# Designing a minibinder against a bacterial thiol-disulfide oxidoreductase

Target, a bacterial thiol-disulfide oxidoreductase: MKPLLLFDGYCLLCQASVHFILKYERDDSLQFAPLHAEISQKILSEHGLDSNYVDSLVFYNGKECLVKSDAALMAASYLKLPWSILKFLSVLPKFLRDPVYDWIAKNRYRWFGKDTSCLLPTPELENRFHQD

Starting binder: LKFFKKFFRRFKRYRYYFRRYYLSYRILRENGGSLSSAEYERQKRRMEEAFDKMIKSSFFIHFFFFFL

This is the structural model for those sequences.
């Protein structure tokens, strides 16, 4: 199955990150879904996460869910150079990467704002998204 | 000290262009169906220009915030 990136649809920074991925991706392998969508909630509950999880990006490859910096670095591996070199940060231990991720995630709404509605892509990219 | 000054300057630029990006994106999302074809393309171009400037102005800042 195609890999699926679950993102916070109300977070403006997260929407910009999805836009970045769509702009700099090597190919159209990735699919996207908001974390609050039905498909996302089902995937999260099947893998031991709260069905209302919104603490981070989640990368689903059809078998396991990666969260926080693991998800972000996996998503970066789908990008064109030079952006794909960010995947090499995975050599850092998770206990070093995730606190930085958590600090940013904790402040994302304060720094960049929150929308009252789920953010959607441009119309030409709607076939990349699972919105239920 | 010099690192922190450079970081905050880049962070301010990143947030400035992020705000401009978001405004154009919101116009397209909320009013896209009511915009003329020319206005739609103008707002889309403005959105992409702001996004490109956001990325160019702070490569490392975007890295720290990209993954959310």
């Amino acid at each position: 199955m195609k890999p699926l990136l679950l993102f916070d649809g109300y977070c403006l920074l997260c929407q910009a990150s999805v836009h970045f991925i769509l702009k700099y991706e090597r190919d159209d392998s990735l699919q996207f879904a908001p974390l609050h969508a039905e498909i996302s909630q089902k995937i999260l509950s099947e893998h031991g996460l709260d069905s209302n999880y919104v603490d981070s990006l989640v990368f689903y490859n059809g078998k396991e869910c990666l969260v926080k910096s693991d998800a972000a670095l996996m998503a970066a591996s789908y990008l064109k150079l030079p952006w794909s070199i960010l995947k090499f940060l995975s050599v850092l231990p998770k206990f070093l990467r995730d606190p930085v991720y958590d600090w940013i995630a904790k402040n994302r709404y304060r720094w960049f704002g929150k929308d009252t509605s789920c953010l959607l892509p441009t119309p030409e990219l709607e076939n990349r998204f699972h919105q239920d | 000290l010099k690192f922190f000054k450079k970081f905050f300057r880049r962070f301010k630029r990143y947030r400035y262009y992020f705000r401009r990006y978001y405004l154009s994106y919101r116009i397209l999302r909320e009013n896209g169906g009511s915009l003329s074809s020319a206005e739609y393309e103008r707002q889309k171009r403005r959105m992409e220009e702001a996004f490109d400037k956001m990325i160019k102005s702070s490569f490392f800042i975007h890295f720290f915030f990209f993954f959310l």

All structures and binding effects here are model predictions, and none is an experimental finding.

## Helix 3 and the C-terminal tail

The first mutant combines Arg10Asn, Leu23Ala and Phe64Leu. Arg10 and Leu23, in the binder's helix 1, make no lasting contact with the target, while Phe64 in helix 3 rests against target Ile104. One would expect this mutant to bind about as tightly as the starting design, which remains the reference. Asn10 and Ala23 stay out of the interface and Leu64 still reaches Ile104, so that contact does not seem to need a ring.

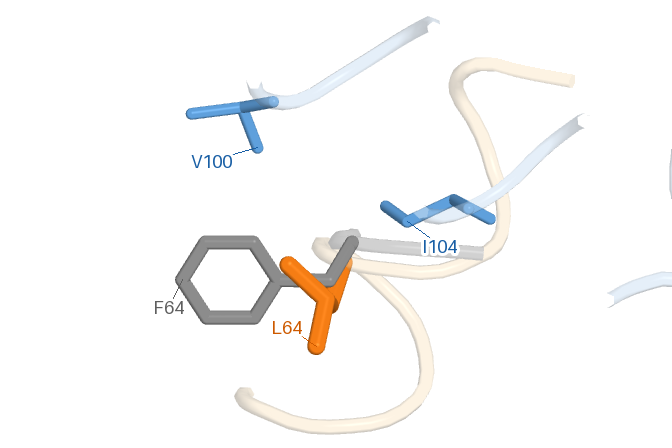
Phe64Leu beside target Val100 and Ile104, with the old side chain in gray, the new one in orange and target residues in blue. The close-ups each come from a single predicted structure, whose polar contacts are dashed; the text goes by what most predictions agree on, which may be fewer bonds.

Phe67Leu changes the binder's tail, where Phe67 touches target Ala72, Ala76 and Leu86 and its backbone hydrogen-bonds to target Tyr101. With this mutation, the binder is predicted to bind much as before, and the reference stays. Leu67 keeps Ala76 and Leu86 but loses Ala72 and the hydrogen bond, while binder Phe64 picks up target Trp103. The losses and the gain may roughly cancel.

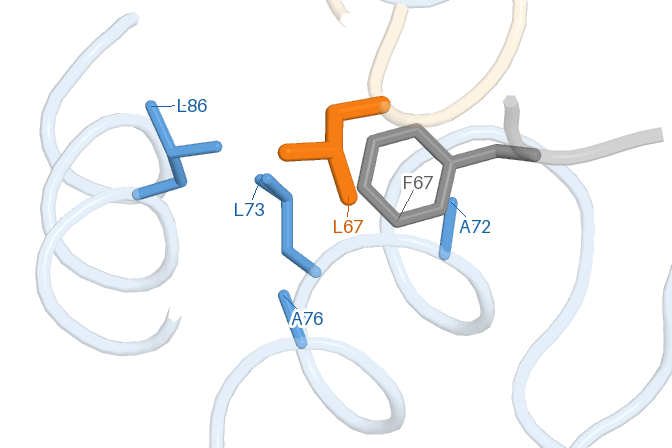
Phe67Leu near target Ala72, Leu73, Ala76 and Leu86, with the old binder laid onto the new pose.

Next come Phe18Met, Glu48Ser and Phe66Arg together. Phe18, in helix 1, covers target Leu12, Leu13, Ala16 and Phe112. Glu48, in helix 2, hydrogen-bonds to target His19 and forms a salt bridge with Lys23. Phe66, in the tail, lies against target Ser17, Phe20, Ile21 and Leu79, with a backbone hydrogen bond to Ser17. Following these mutations, the modelled complex is far less stable, and the mutant is dropped. The model cannot place the binder reliably, so there are no new contacts to read. A charge in a greasy site and a lost salt bridge are both plausible causes, but neither is tested alone.

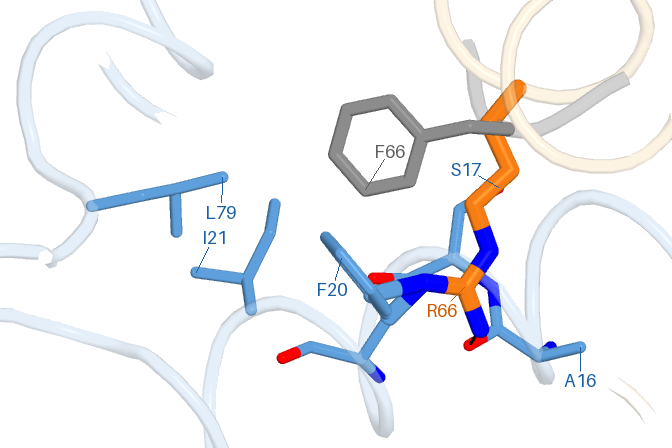
Phe66Arg with target Ala16, Ser17, Phe20, Ile21 and Leu79.

Phe63Ile replaces a helix 3 ring that touches target Leu86 and Leu89. Given this mutation, the model expects essentially unaltered binding, and the reference stands. Ile63 keeps Leu86 and trades Leu89 for Trp83, which suggests that this patch accepts hydrophobic side chains of different shapes.

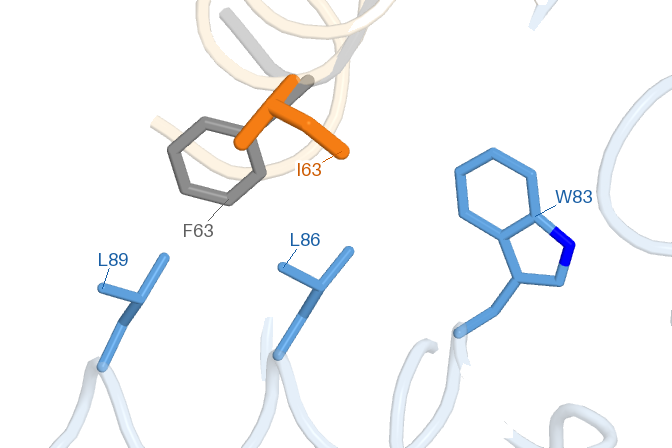
Phe63Ile with target Trp83, Leu86 and Leu89.

The next mutant carries Tyr21Trp, Phe66Ile and Leu68Val. Tyr21, in helix 1, touches target Ala16 and His19 and hydrogen-bonds to the histidine. Phe66 occupies its site by target Ser17 and Phe20, and the terminal Leu68 meets target Leu13, Tyr101, Ile104 and Ala105. One would expect this combination to bind more tightly, and it becomes the reference.

Trp21 gives up the hydrogen bond but extends to target Gln15. Ile66 keeps Phe20 and the backbone bond to Ser17, adds Ala16, and leaves Ile21 and Leu79. Val68 exchanges Leu13 for target Arg108. A broader ring on helix 1 and a more compact tail may both help, though their shares cannot be separated.

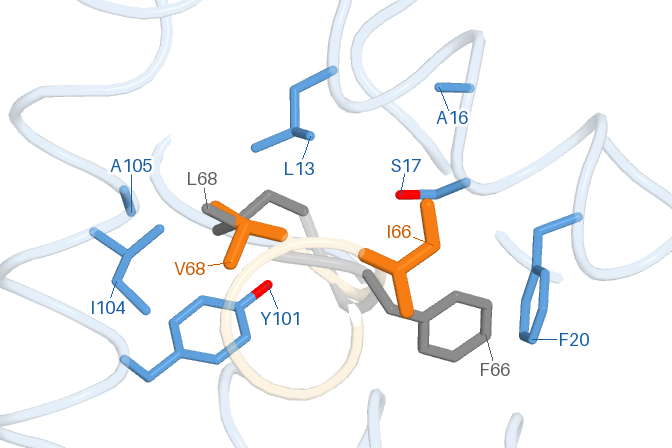
Leu68Val and Phe66Ile with target Leu13, Ala16, Ser17, Phe20, Tyr101, Ile104 and Ala105.

Phe67Leu now returns in this new setting, where Phe67 contacts target Phe20, Ile21, Ala72, Ala75, Ala76 and Leu79 and keeps its backbone bond to Tyr101. The binder is now predicted to bind more readily, and the mutation is carried forward. Leu67 sits against Ile21, Ala72 and Ala76, and its backbone takes over the hydrogen bond to Ser17 from Ile66. The same mutation made little difference earlier, so its value probably depends on its neighbors. Between Ile66 and Val68, leucine may let the tail settle more comfortably.

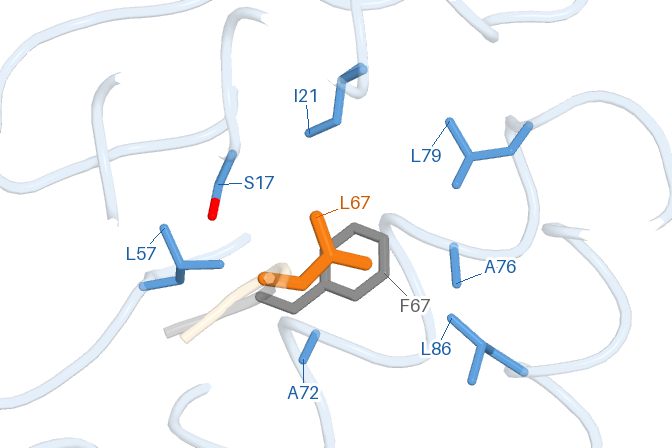
Phe67Leu with target Ser17, Ile21, Leu57, Ala72, Ala76, Leu79 and Leu86.

## The middle of helix 1

Phe18Leu alters the binder residue that covers target Leu12, Leu13, Ala16 and Phe112. Following this mutation, the complex is predicted to be more stable, and the mutant becomes the reference. Leu18 touches the same residues. Nearby, binder Tyr22 gains contact with target Asp115 and Tyr25 hydrogen-bonds to the backbone of target Leu120, although binder Arg29 loses its bonds to target Gln15 and Ser117. The smaller side chain may fill the site while letting the helix seat better.

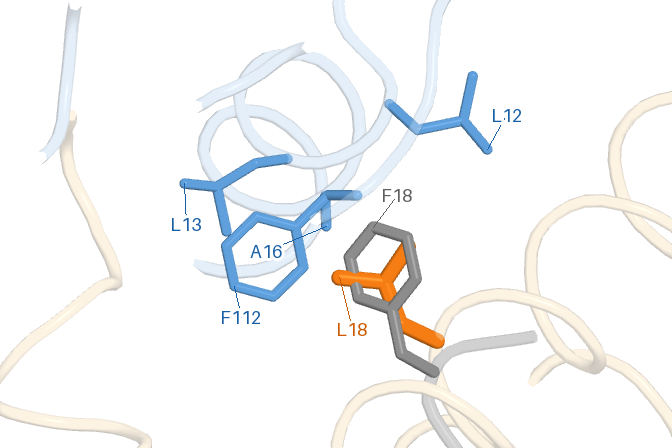
Phe18Leu with target Leu12, Leu13, Ala16 and Phe112.

Leu18Ser puts a small polar residue where leucine meets that same hydrophobic patch. Given this change, the model expects greatly diminished binding, so Leu18 stays. Ser18 reaches only target Phe112, and binder Phe11 loses its own contact with that ring. Serine is probably too short and too polar to cover Leu12, Leu13 and Ala16.

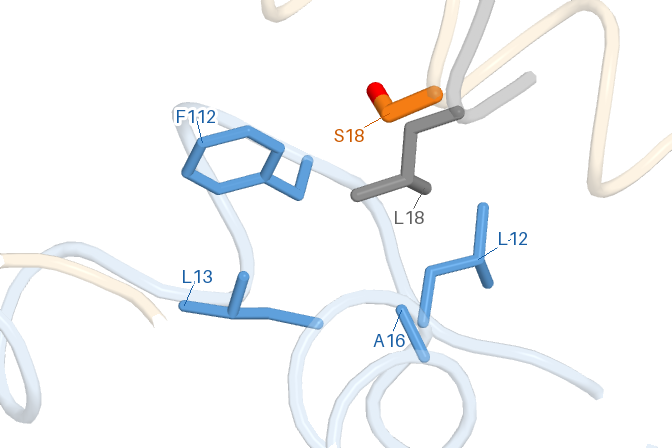
Leu18Ser with target Leu12, Leu13, Ala16 and Phe112.

Leu18Glu replaces the same leucine with a longer, charged side chain. One would expect this mutant to bind far more weakly than the reference, and it is set aside. Glu18 also touches only target Phe112, and in the tail, binder Leu67 loses target Ile21 and its bond to Ser17. Length evidently cannot stand in for hydrophobicity, probably because a carboxylate is costly to bury among nonpolar residues.

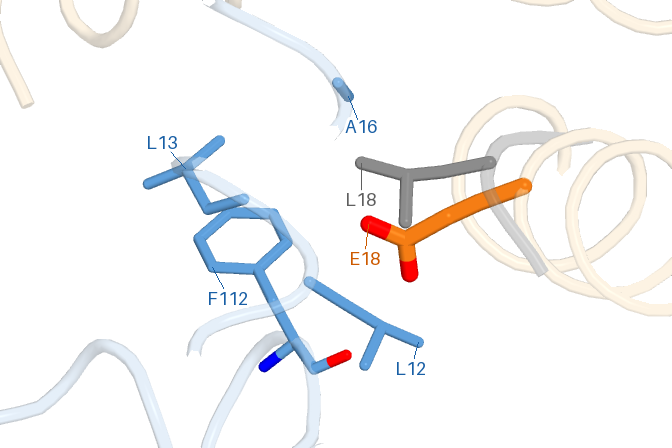
Leu18Glu with target Leu12, Leu13, Ala16 and Phe112.

One helical turn along, Tyr22Pro removes a ring that lies against target Leu12 and Asp115 and hydrogen-bonds to the aspartate. With proline here, the binder is predicted to bind less readily, and Tyr22 is kept. Pro22 only grazes target Leu12 and Gln15, and binder Arg29 loses its salt bridge to Asp115. New contacts from binder Arg19 and Tyr25 apparently do not compensate. Proline also lacks the backbone NH that a helix relies on, so strain may add to the cost.

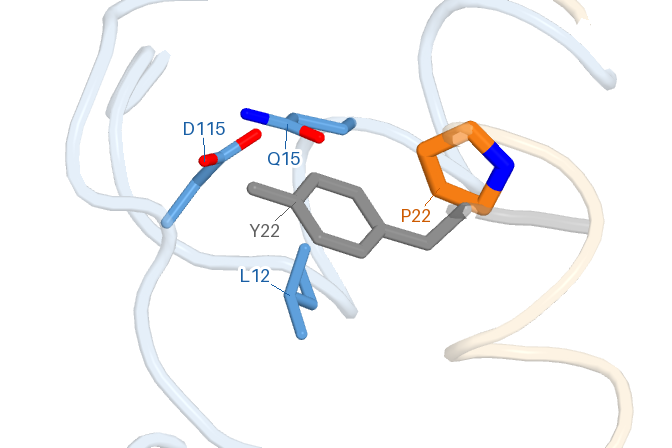
Tyr22Pro with target Leu12, Gln15 and Asp115.

## Around target Phe20, Ile104 and Phe112

Trp21Tyr, Phe64Leu and Ile66Phe come as a set, with positions 21 and 66 returning to their starting residues. In the reference, Trp21 touches target Gln15, Ala16 and His19, Phe64 touches Val100 and Ile104, and Ile66 touches Ser17 and Phe20. Following these mutations, the computed complex is less stable, and none is kept from this mutant. Tyr21 loses Gln15, Leu64 only brushes Ile104, and Phe66 shifts from Ser17 toward target Leu79, Trp83 and Leu86. Binder Leu18 also loses target Leu13 and Ala16. This fits a preference for Trp21 and Ile66, without isolating either.

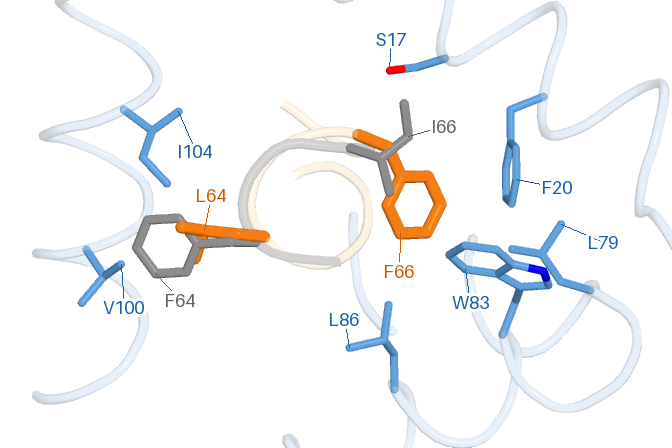
Ile66Phe and Phe64Leu with target Ser17, Phe20, Leu79, Trp83, Leu86, Val100 and Ile104.

Arg15Gln changes a helix 1 residue that leans on target Phe112 and hydrogen-bonds to the backbone of target Trp111. Given this mutation, the model expects binding to be about the same, and the reference keeps Arg15. Gln15 preserves both interactions, suggesting that reach and a hydrogen-bond donor matter more here than positive charge.

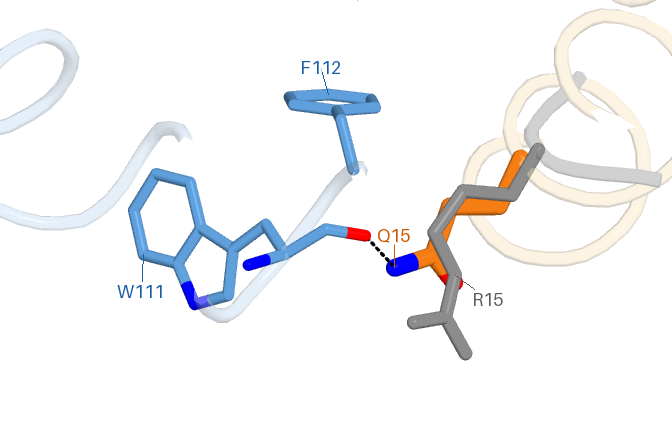
Arg15Gln with target Trp111 and Phe112.

Ile66Leu swaps the tail residue beside target Ser17 and Phe20 for its isomer. One would expect the mutant to bind more weakly, so Ile66 stays. Leu66 keeps Phe20 but leaves Ser17 for target Leu86, much as the reintroduced Phe66 did. Since size and hydrophobicity hardly change, shape is the likely cause: isoleucine branches next to the backbone and may hold this version of the tail closer to Ser17.

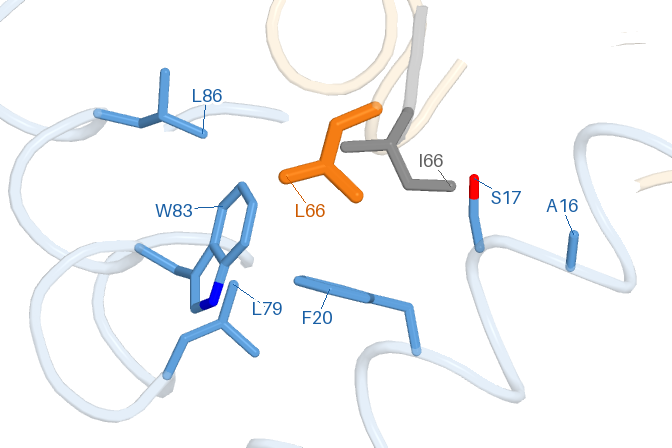
Ile66Leu with target Ala16, Ser17, Phe20, Leu79, Trp83 and Leu86.

Phe63Met, Phe64Ile and Phe65Tyr change consecutive residues in helix 3. Phe63 contacts target Trp83 and Leu86, Phe64 contacts Val100 and Ile104, and Phe65 lies among Leu13, Ile104, Trp111 and Phe112. The binder is now predicted to bind far less readily, and the reference is unchanged. Met63 keeps its partners, but Ile64 hardly reaches Ile104 and Tyr65 loses Trp111. Binder Leu67 also loses its bond to target Ser17. A hydroxyl in the nonpolar site at position 65 is one suspect, though the other mutations could contribute.

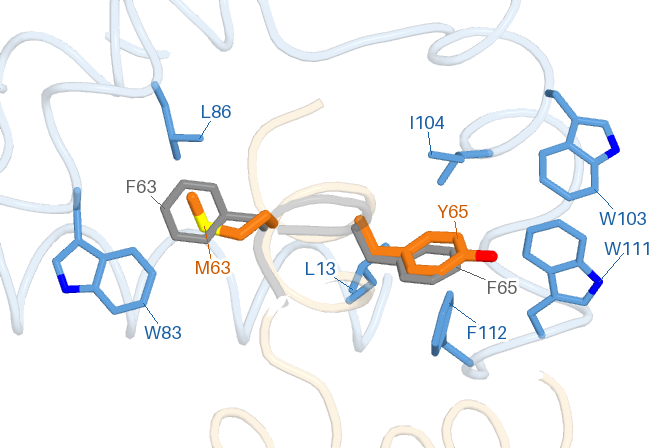
Phe65Tyr and Phe63Met with target Leu13, Trp83, Leu86, Trp103, Ile104, Trp111 and Phe112.

## The end of helix 1, helix 3 and the tail

Tyr25Phe removes the hydroxyl from a binder residue that rests on target Leu119 and hydrogen-bonds to the backbone of Leu120. Following this mutation, the complex is predicted to be less stable, and Tyr25 is retained. Phe25 touches target Leu119, Leu120 and Pro121 but cannot make the hydrogen bond. That bond to the target's loop appears to be worth more than the extra nonpolar contact.

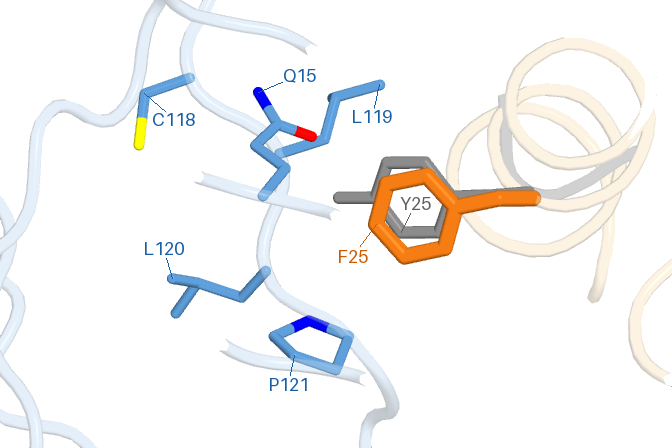
Tyr25Phe with target Gln15, Cys118, Leu119, Leu120 and Pro121.

Another mutant joins Gly33Arg, Phe63Leu and Phe64Leu. Gly33, at the end of helix 1, has no stable target contact, while Phe63 touches target Trp83 and Leu86 and Phe64 touches Val100 and Ile104. Given these mutations, the model expects improved binding, and all three enter the reference. Arg33 stays clear of the target, Leu63 keeps both partners and Leu64 keeps only Ile104, so the contacts do not explain the gain. Phe64Leu has also appeared in neutral and unfavorable combinations and cannot be credited alone.

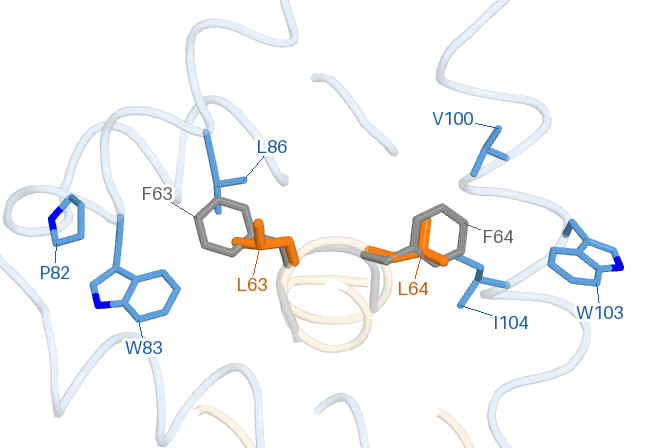
Phe63Leu and Phe64Leu with target Pro82, Trp83, Leu86, Val100, Trp103 and Ile104.

Tyr14Phe, Tyr25Glu and Leu67Val span helix 1 and the tail. Tyr14 touches target Phe112, and Tyr25 holds the loop at target Leu119 and Leu120. Leu67 meets target Ile21, Ala72 and Ala76 and makes its backbone bond to Ser17. One would expect this mutant to bind far more weakly, and it is not kept. Phe14 adds target Leu13, but Glu25 only skims the loop and Val67 trades all of leucine's contacts for target Leu86. Binder Leu18 also loses Leu13 and Ala16. Loosening both the loop contact and the tail probably accounts for the drop, in unknown proportions.

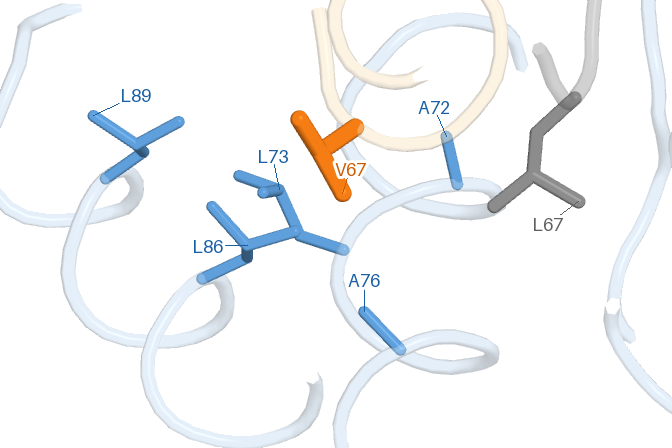
Leu67Val near target Ala72, Leu73, Ala76, Leu86 and Leu89, with the old binder laid onto the new pose.

## What this target wants from a binder

The best design carries Phe18Leu, Tyr21Trp, Gly33Arg, Phe63Leu, Phe64Leu, Phe66Ile, Phe67Leu and Leu68Val. It is predicted to bind far better than the starting design, with a confidently modelled interface.

Final binder: LKFFKKFFRRFKRYRYYLRRWYLSYRILRENGRSLSSAEYERQKRRMEEAFDKMIKSSFFIHLLFILV

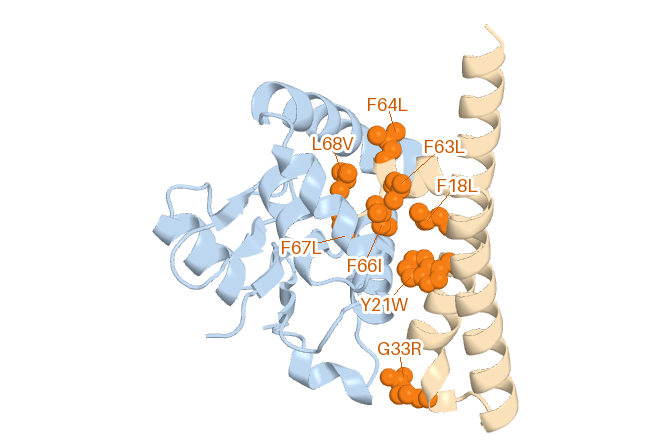
The whole final complex, with the target in pale blue, the binder in pale orange and side chains that differ from the start as orange spheres.

Along binder helix 1, the predictions favor leucine at position 18 to cover target Leu12, Leu13, Ala16 and Phe112. They favor tyrosines at 22 and 25, hydrogen-bonded to target Asp115 and the Leu120 backbone. Position 15 accepts arginine or glutamine, and Trp21 is supported only as part of a combination. In helix 2, Glu48 and Asp52 pair with target Lys23 while Phe51 and Ile55 cover target Phe20, though none is tested alone.

In helix 3 and the tail, the predictions favor nonpolar side chains that fit closely, and these are often smaller than phenylalanine. Positions 63 and 64 accept leucine, while Phe65 remains against target Ile104, Trp111 and Phe112. The preferred tail has Ile66 by target Ser17 and Phe20, Leu67 by Ile21, Ala72 and Ala76, and Val68 by Tyr101, Ile104 and Ala105.

The clearest things to avoid, by these predictions, are a polar or charged residue at 18, proline at 22, loss of the hydroxyl at 25 and leucine at 66. Arg66, Tyr65 and Val67 appear only in unfavorable combinations and deserve caution. As position 67 shows, a mutation that looks neutral can be worth trying again once its neighbors have changed.